Engineer: The target is the protein component of ribonuclease P from an unclassified gammaproteobacterium: MRSSAEFDSVFKTPSEKVHSTSFLVLAKHLSGTPGTLGLVVGKKNIPKAVARNRFKRIVRESFRHLKTRNIDYVVLAKRPPKTETKKTLRRALDDAFLKIAAAGAPDDQ

The starting design is a 72-residue minibinder: MDIETAIILANAEVQRKGLDPNSEEGREEMKEYFEDNGVSEREVQRNPELYEEVLEEVENGELELDFEVLPQ

In silico complex, binder last:
């Protein structure tokens, strides 16, 4: 049973999608509720547990810098390219989160 | 959305709802997901190996789902 028939989860009906080589961000703007961060990380895409935990940590660090509320995010890990570094991943995540936050009604200056 | 991503996210949605992906309800949820995201049933059926690989990942507990609330 859904808590609201008018709203679907971020997985099914996102309002924004940002694609990158090593991740996909889905987002949905909410009304009046705290937002969440969902992480979907599979062994198929990132075989080593240490690397999966590092990916999650980088996503969480980028997410922590957000000042917006009322947005649900889901980040899906994809296979990273050989050229990806920690720094390039973080920059891409920061850009994706900011793009999504700017697309909705801002709740912060 | 590419077919691999769609299959992974459909399984994540089923897992998020606590449904068995091999149940009728779980399969119906995946079908709805594909329809909502513009992925045809024909395209999924043309990628049976990929579908089975992701399903195996889920069954082995290797598709990790973490959720947390934004800090105040």
């Amino acid at each position: 049973m859904r808590s609201s028939a008018e709203f679907d989860s971020v997985f099914k009906t996102p309002s924004e999608k940002v694609h990158s080589t090593s991740f996909l961000v889905l987002a949905k703007h909410l009304s009046g509720t705290p937002g969440t961060l969902g992480l979907v990380v599979g062994k198929k895409n990132i075989p080593k547990a240490v690397a999966r935990n590092r990916f999650k940590r980088i996503v969480r660090e980028s997410f922590r810098h957000l000042k917006t509320r009322n947005i649900d995010y889901v980040v899906l890990a994809k296979r990273p390219p050989k050229t990806e570094t920690k720094k390039t991943l973080r920059r891409a995540l920061d850009d994706a989160f900011l793009k999504i936050a700017a697309a909705g009604a801002p709740d912060d200056q | 959305m590419d077919i691999e991503t769609a299959i992974i996210l459909a399984n994540a949605e089923v897992q998020r709802k606590g449904l068995d992906p091999n149940s009728e309800e779980g399969r119906e949820e995946m079908k709805e997901y594909f329809e909502d995201n513009g992925v045809s049933e024909r395209e999924v059926q043309r990628n049976p190996e990929l579908y089975e690989e992701v399903l195996e990942e889920v069954e082995n507990g290797e598709l990790e789902l973490d959720f947390e609330v934004l800090p105040q």

How does it sit?

Analyst: The binder's strand pairs with the target's Leu37–Val41 strand, placing acidic side chains near target Arg52, Lys56 and Arg60. Its first two helices cover target Phe11 and Lys12, and more glutamates meet the target's Lys43–Lys44 loop. All structures and binding changes here are computed, and none is confirmed by measurement. This design is our first reference, the one against which mutants are built and compared.

Engineer: What does Ile8→Leu/Glu32→Tyr/Glu62→Leu do?

Analyst: It is predicted to bind far worse, with no reliable placement on the target. The mutations remove the acids that pair with target Lys12 and Lys43, a plausible cost, though the share of each change is unknown.

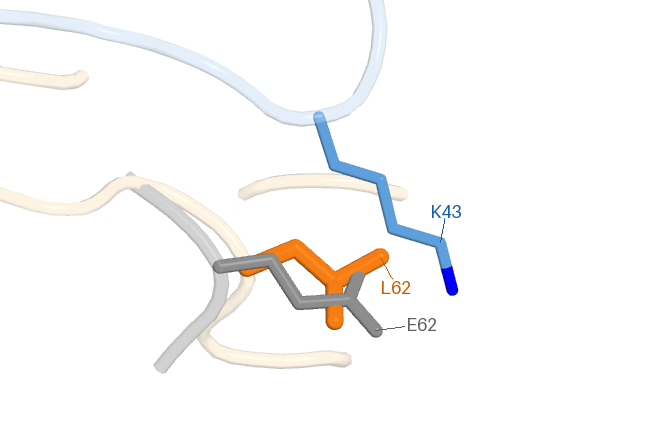
Glu62→Leu beside target Lys43, with the old side chain gray, the new one orange and target residues blue. These views use one predicted model apiece and draw its polar contacts as dashes; some don't hold up in repeat predictions, and the text doesn't count them.

Engineer: And Arg16→Tyr/Asp66→Glu/Glu68→Phe?

Analyst: This mutant is predicted to bind far better and becomes the reference. In the first helix, Tyr16 gives up arginine's hydrogen bond to target Ser9 but lies against target Ser4, Phe7, Asp8 and Phe11. On the strand, Glu66 keeps the salt bridges to target Lys56 and Arg60, while Phe68 trades its bridge to Arg60 for packing against target Leu37, Arg60 and Phe63. Covering more nonpolar surface probably helps, but no single mutation can be credited.

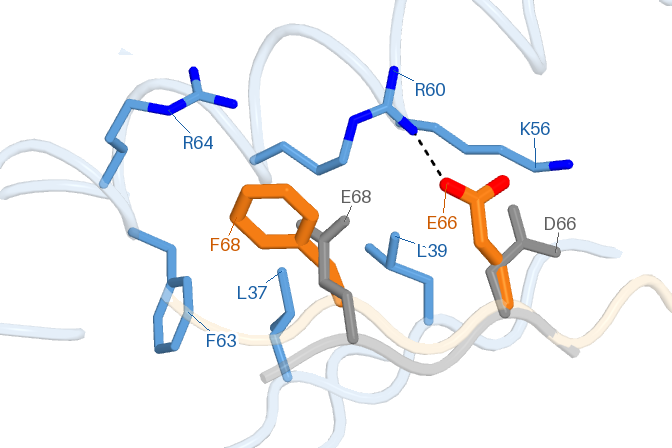
Asp66→Glu/Glu68→Phe with target Leu37, Leu39, Lys56, Arg60, Phe63 and Arg64.

Engineer: What about Glu62→Asp alone?

Analyst: It is predicted to destabilize the complex. This loop residue keeps its backbone hydrogen bond with target Lys43 but loses the salt bridge. Aspartate, one carbon shorter, apparently cannot reach.

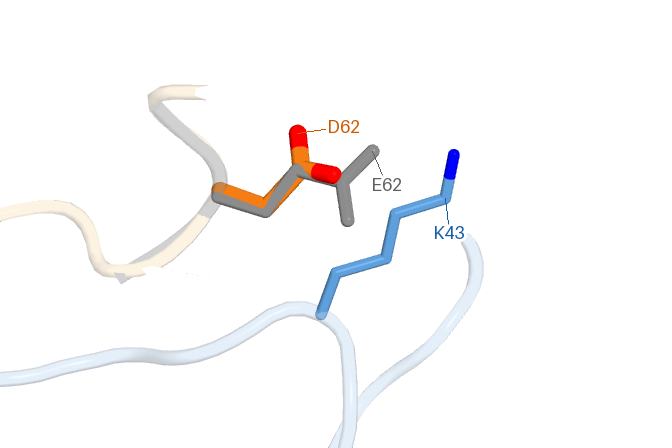
Glu62→Asp beside target Lys43.

Engineer: Suppose it comes as Asp2→Glu/Glu13→Leu/Glu62→Asp?

Analyst: Again, binding is predicted to be worse. Leu13 removes a like charge near target Asp8 and touches the same residues, but the Lys43 bridge is still missing and binder Tyr16 leaves target Phe11. Glu2 makes no lasting contact.

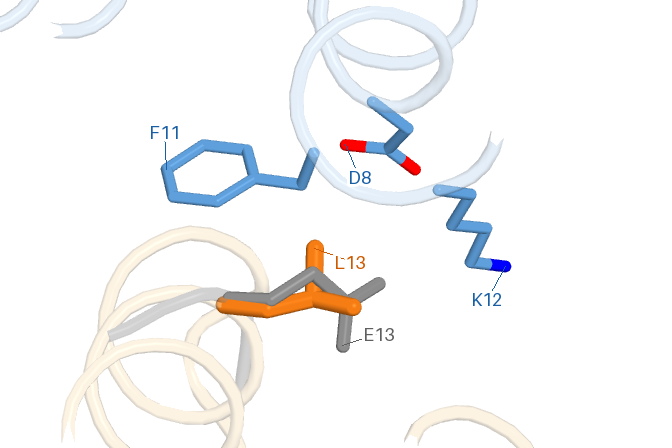
Glu13→Leu with target Asp8, Phe11 and Lys12.

Engineer: How does Thr5→Asp fare?

Analyst: It is predicted to stabilize the complex, so the reference takes it on. In the first helix, threonine only grazes target Leu24, Leu76 and Lys78. Aspartate rests against them and forms a salt bridge with Lys78, as binder Asp2 now does too. Matching that lysine's charge is the likely benefit.

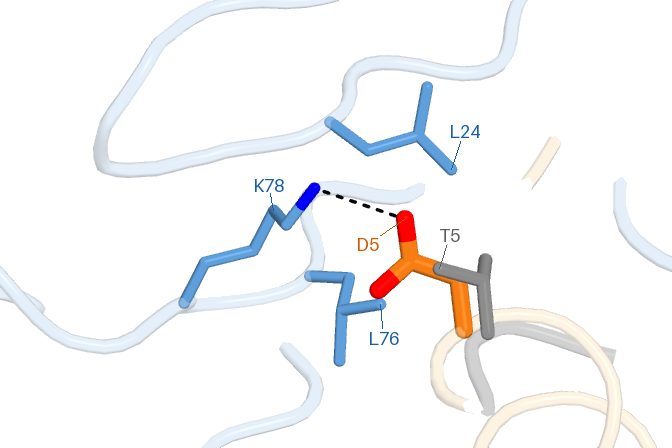
Thr5→Asp with target Leu24, Leu76 and Lys78.

Engineer: And Leu50→Lys/Glu64→Asp/Phe68→Gln?

Analyst: The mutant is predicted to bind much worse. The strand's backbone pairing survives, but Asp64 bridges only to target Lys56, losing Arg52, and Gln68 gives up the packing on target Leu37, Arg60 and Phe63. Either loss could matter. Position 50 has little contact before or after.

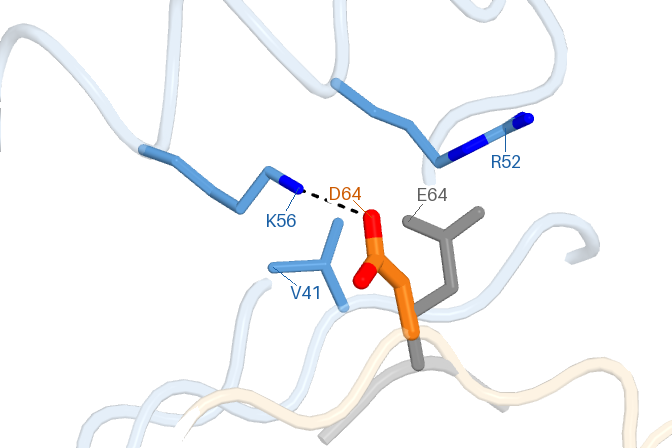
Glu64→Asp with target Val41, Arg52 and Lys56.

Engineer: What happens with Glu13→Met?

Analyst: It is predicted to bind worse. Methionine stays against target Phe11 and Lys12 and no longer touches Asp8. Removing a like charge there might seem helpful, so the contacts leave this result unexplained.

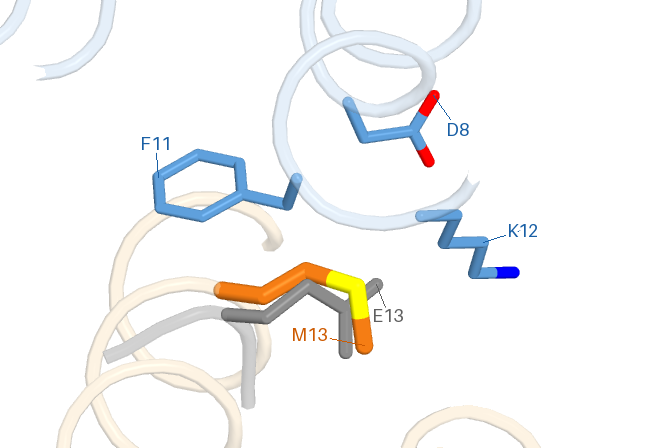
Glu13→Met with target Asp8, Phe11 and Lys12.

Engineer: Take Glu4→Ala/Glu53→Pro.

Analyst: The pair is predicted to destabilize the complex. Ala4 loses the salt bridges to target Lys44 and Arg79, and Pro53 touches Lys44 without a charge to match it. Proline may also strain the binder's fourth helix.

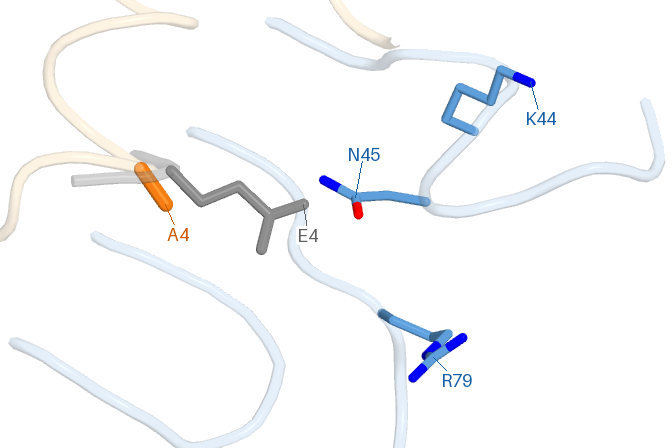
Glu4→Ala with target Lys44, Asn45 and Arg79.

Engineer: What of Asn37→His/Phe67→Met?

Analyst: It is predicted to bind better, and both mutations join the reference. In the second helix, Asn37 only brushes the target, whereas histidine hydrogen-bonds to the backbone of target Phe11 and Lys12, meets Pro14 and bonds to the target's Lys17. On the strand, Met67 keeps contact with target Phe7 and Gly38 but drops Thr36. Histidine's reach is a plausible explanation, though neither change is seen alone.

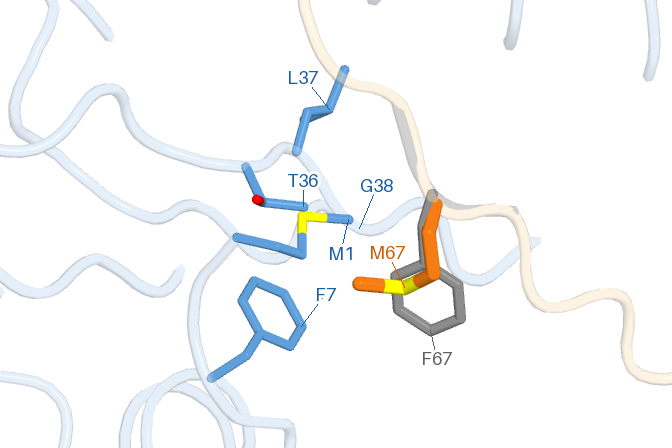
Phe67→Met with target Met1, Phe7, Thr36, Leu37 and Gly38.

Engineer: And Tyr33→Trp/Leu63→Phe/Glu64→Met?

Analyst: That is predicted to destabilize the complex greatly. Met64 loses the salt bridges to target Arg52 and Lys56, along with the backbone pairing to Val41, which may loosen that end of the strand. Trp33 holds target Phe11 but leaves Lys12, and Phe63 of the binder sits on target Val40 as leucine does.

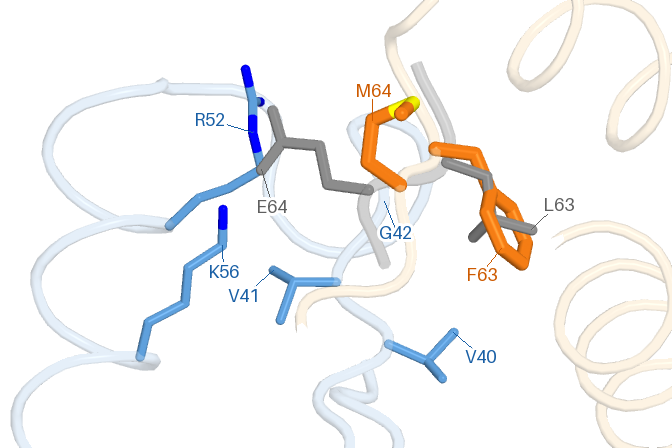
Leu63→Phe/Glu64→Met with target Val40, Val41, Gly42, Arg52 and Lys56.

Engineer: How about Asp5→Tyr/Ile8→Ala/Glu29→Tyr?

Analyst: It is predicted to bind far worse, and its position on the target is uncertain. The acids facing target Lys78 and Lys12 are gone, and shrinking Ile8 might leave a gap near target Val40 and Leu76. Without a dependable structure, these remain guesses.

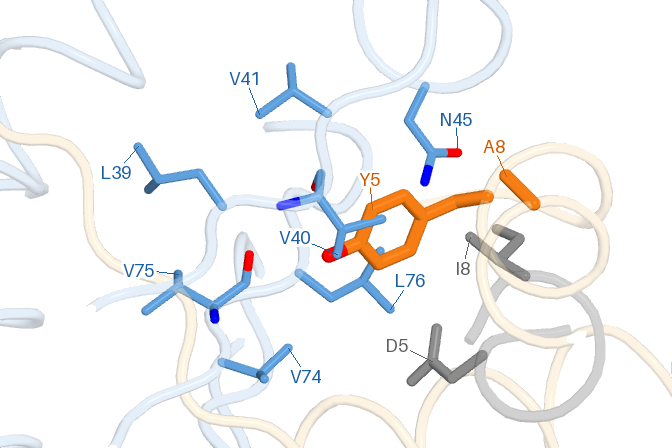
Asp5→Tyr/Ile8→Ala, laid onto the reference pose, with target Val40, Asn45, Val74 and Leu76.

Engineer: And Glu4→Ala/Tyr16→Pro/Leu63→Lys?

Analyst: This too is predicted to bind much worse, with no trustworthy pose. Ala4 cannot form salt bridges, proline removes the ring covering target Phe7 and Phe11 and may kink the helix, and Lys63 puts a charge where leucine meets target Val40. Any of these could contribute.

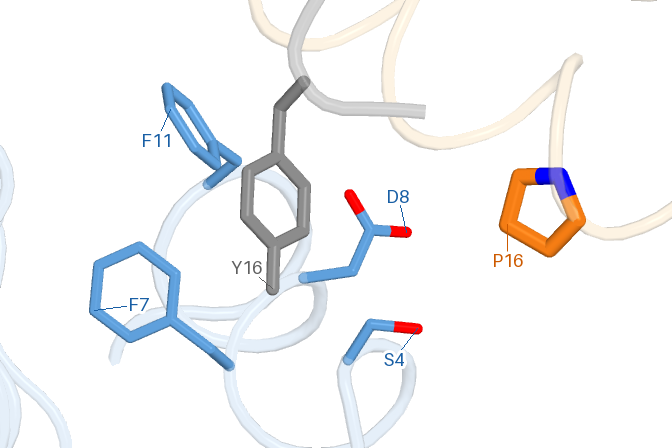
Tyr16→Pro, laid onto the reference pose, with target Ser4, Phe7, Asp8 and Phe11.

Engineer: What does Glu29→Lys/Glu64→Tyr give?

Analyst: A large destabilization of the complex is predicted. Lys29 loses the salt bridge to target Lys12. Tyr64 hydrogen-bonds to target Lys56 but forfeits glutamate's salt bridges and the pairing with Val41. Aspartate, methionine and tyrosine at 64 all miss target Arg52, suggesting that length and charge both count, though each comes with other mutations.

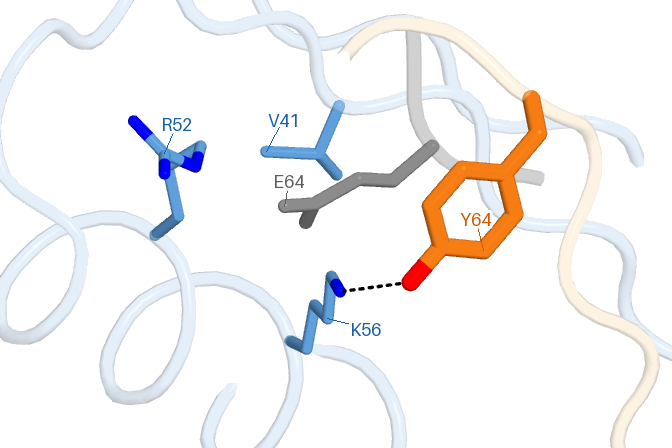
Glu64→Tyr with target Val41, Arg52 and Lys56.

Engineer: And Glu13→Leu/Tyr33→Trp?

Analyst: It is predicted to bind far worse. Trp33 loses tyrosine's hydrogen bond to the target Phe11 backbone and its contact with Lys12. Leu13 leaves target Asp8, while binder Tyr16 slips off Ser4 and Asp8. Together the changes seem to disturb the fit against this target helix.

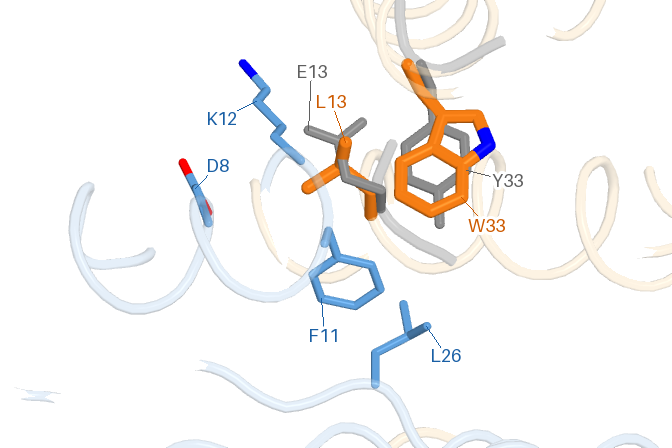
Glu13→Leu/Tyr33→Trp with target Asp8, Phe11, Lys12 and Leu26.

Engineer: How does Glu4→Gln/Glu62→Phe compare?

Analyst: The complex is predicted to be destabilized. Gln4 exchanges its salt bridges to target Lys44 and Arg79 for a hydrogen bond to Asn45. Phe62 still lies against target Lys43 but, like aspartate, makes no salt bridge. Contact alone seems a poor substitute for charge pairing here.

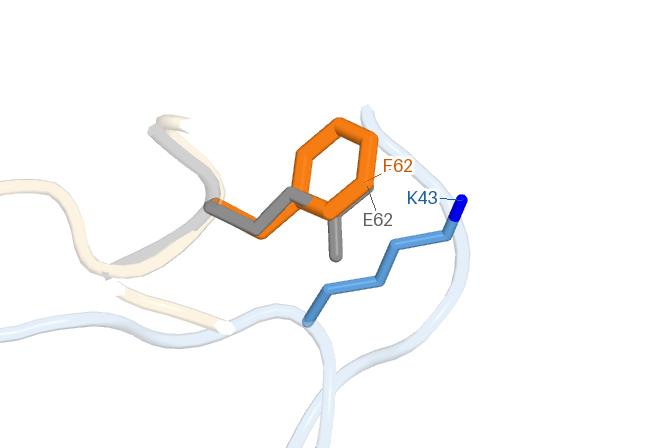
Glu62→Phe beside target Lys43.

Engineer: And Asp2→Phe/Glu66→Asp/Met67→Arg?

Analyst: It is predicted to bind much worse. Phe2 loses the bridge to target Lys78, and Asp66 keeps target Lys56 but not Arg60. Arg67 shifts from target Gly38 to the target's Met1 and Thr36, and binder Tyr16 loses much of its contact. Aspartate at 66 does reach Arg60 in the starting design, so length alone cannot explain this.

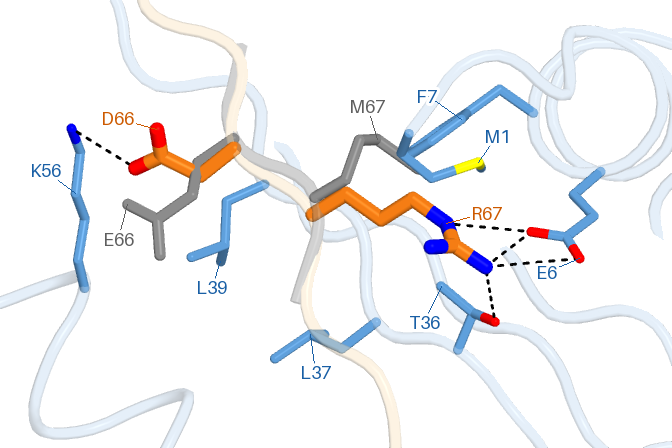
Glu66→Asp/Met67→Arg with target Met1, Phe7, Thr36, Leu39 and Lys56.

Engineer: Which design comes out best overall?

Analyst: The one carrying Thr5→Asp/Arg16→Tyr/Asn37→His/Asp66→Glu/Phe67→Met/Glu68→Phe. It is predicted to bind far better than the start, with a confidently modelled interface: MDIEDAIILANAEVQYKGLDPNSEEGREEMKEYFEDHGVSEREVQRNPELYEEVLEEVENGELELEMFVLPQ

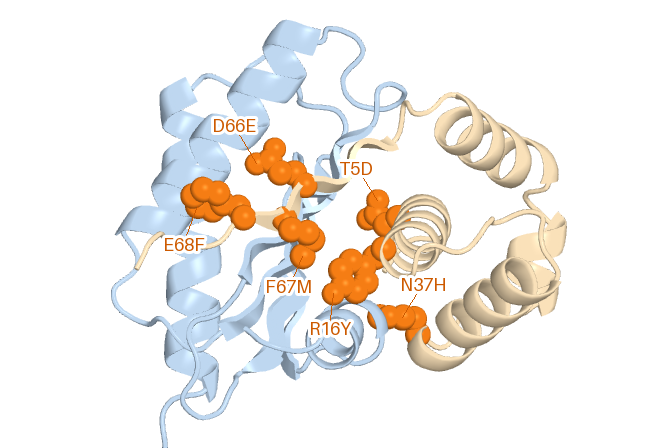
The whole final complex, with the target pale blue, the binder pale orange and side chains that differ from the start as orange spheres.

Engineer: So what does this target want from a binder?

Analyst: The predictions favor a strand paired along target Leu37–Val41, with acids that reach the surrounding positive charges. That means glutamate at binder position 62 for Lys43, at 64 for Arg52 and Lys56, at 66 for Lys56 and Arg60, and at 4 for Lys44 and Arg79, plus aspartate at 5 for Lys78. Positions 5 and 62 have the clearest support, from single mutations.

They also favor rings at the edges of the interface: binder Tyr16 over target Phe7 and Phe11, Phe68 against target Leu37 and Phe63, and Tyr33 and His37 bonding to the target backbone around Phe11. These are supported only in combinations. The predictions argue against shortening or neutralizing the paired acids, making Glu13 hydrophobic and, less certainly, enlarging Tyr33 or putting proline into the helices.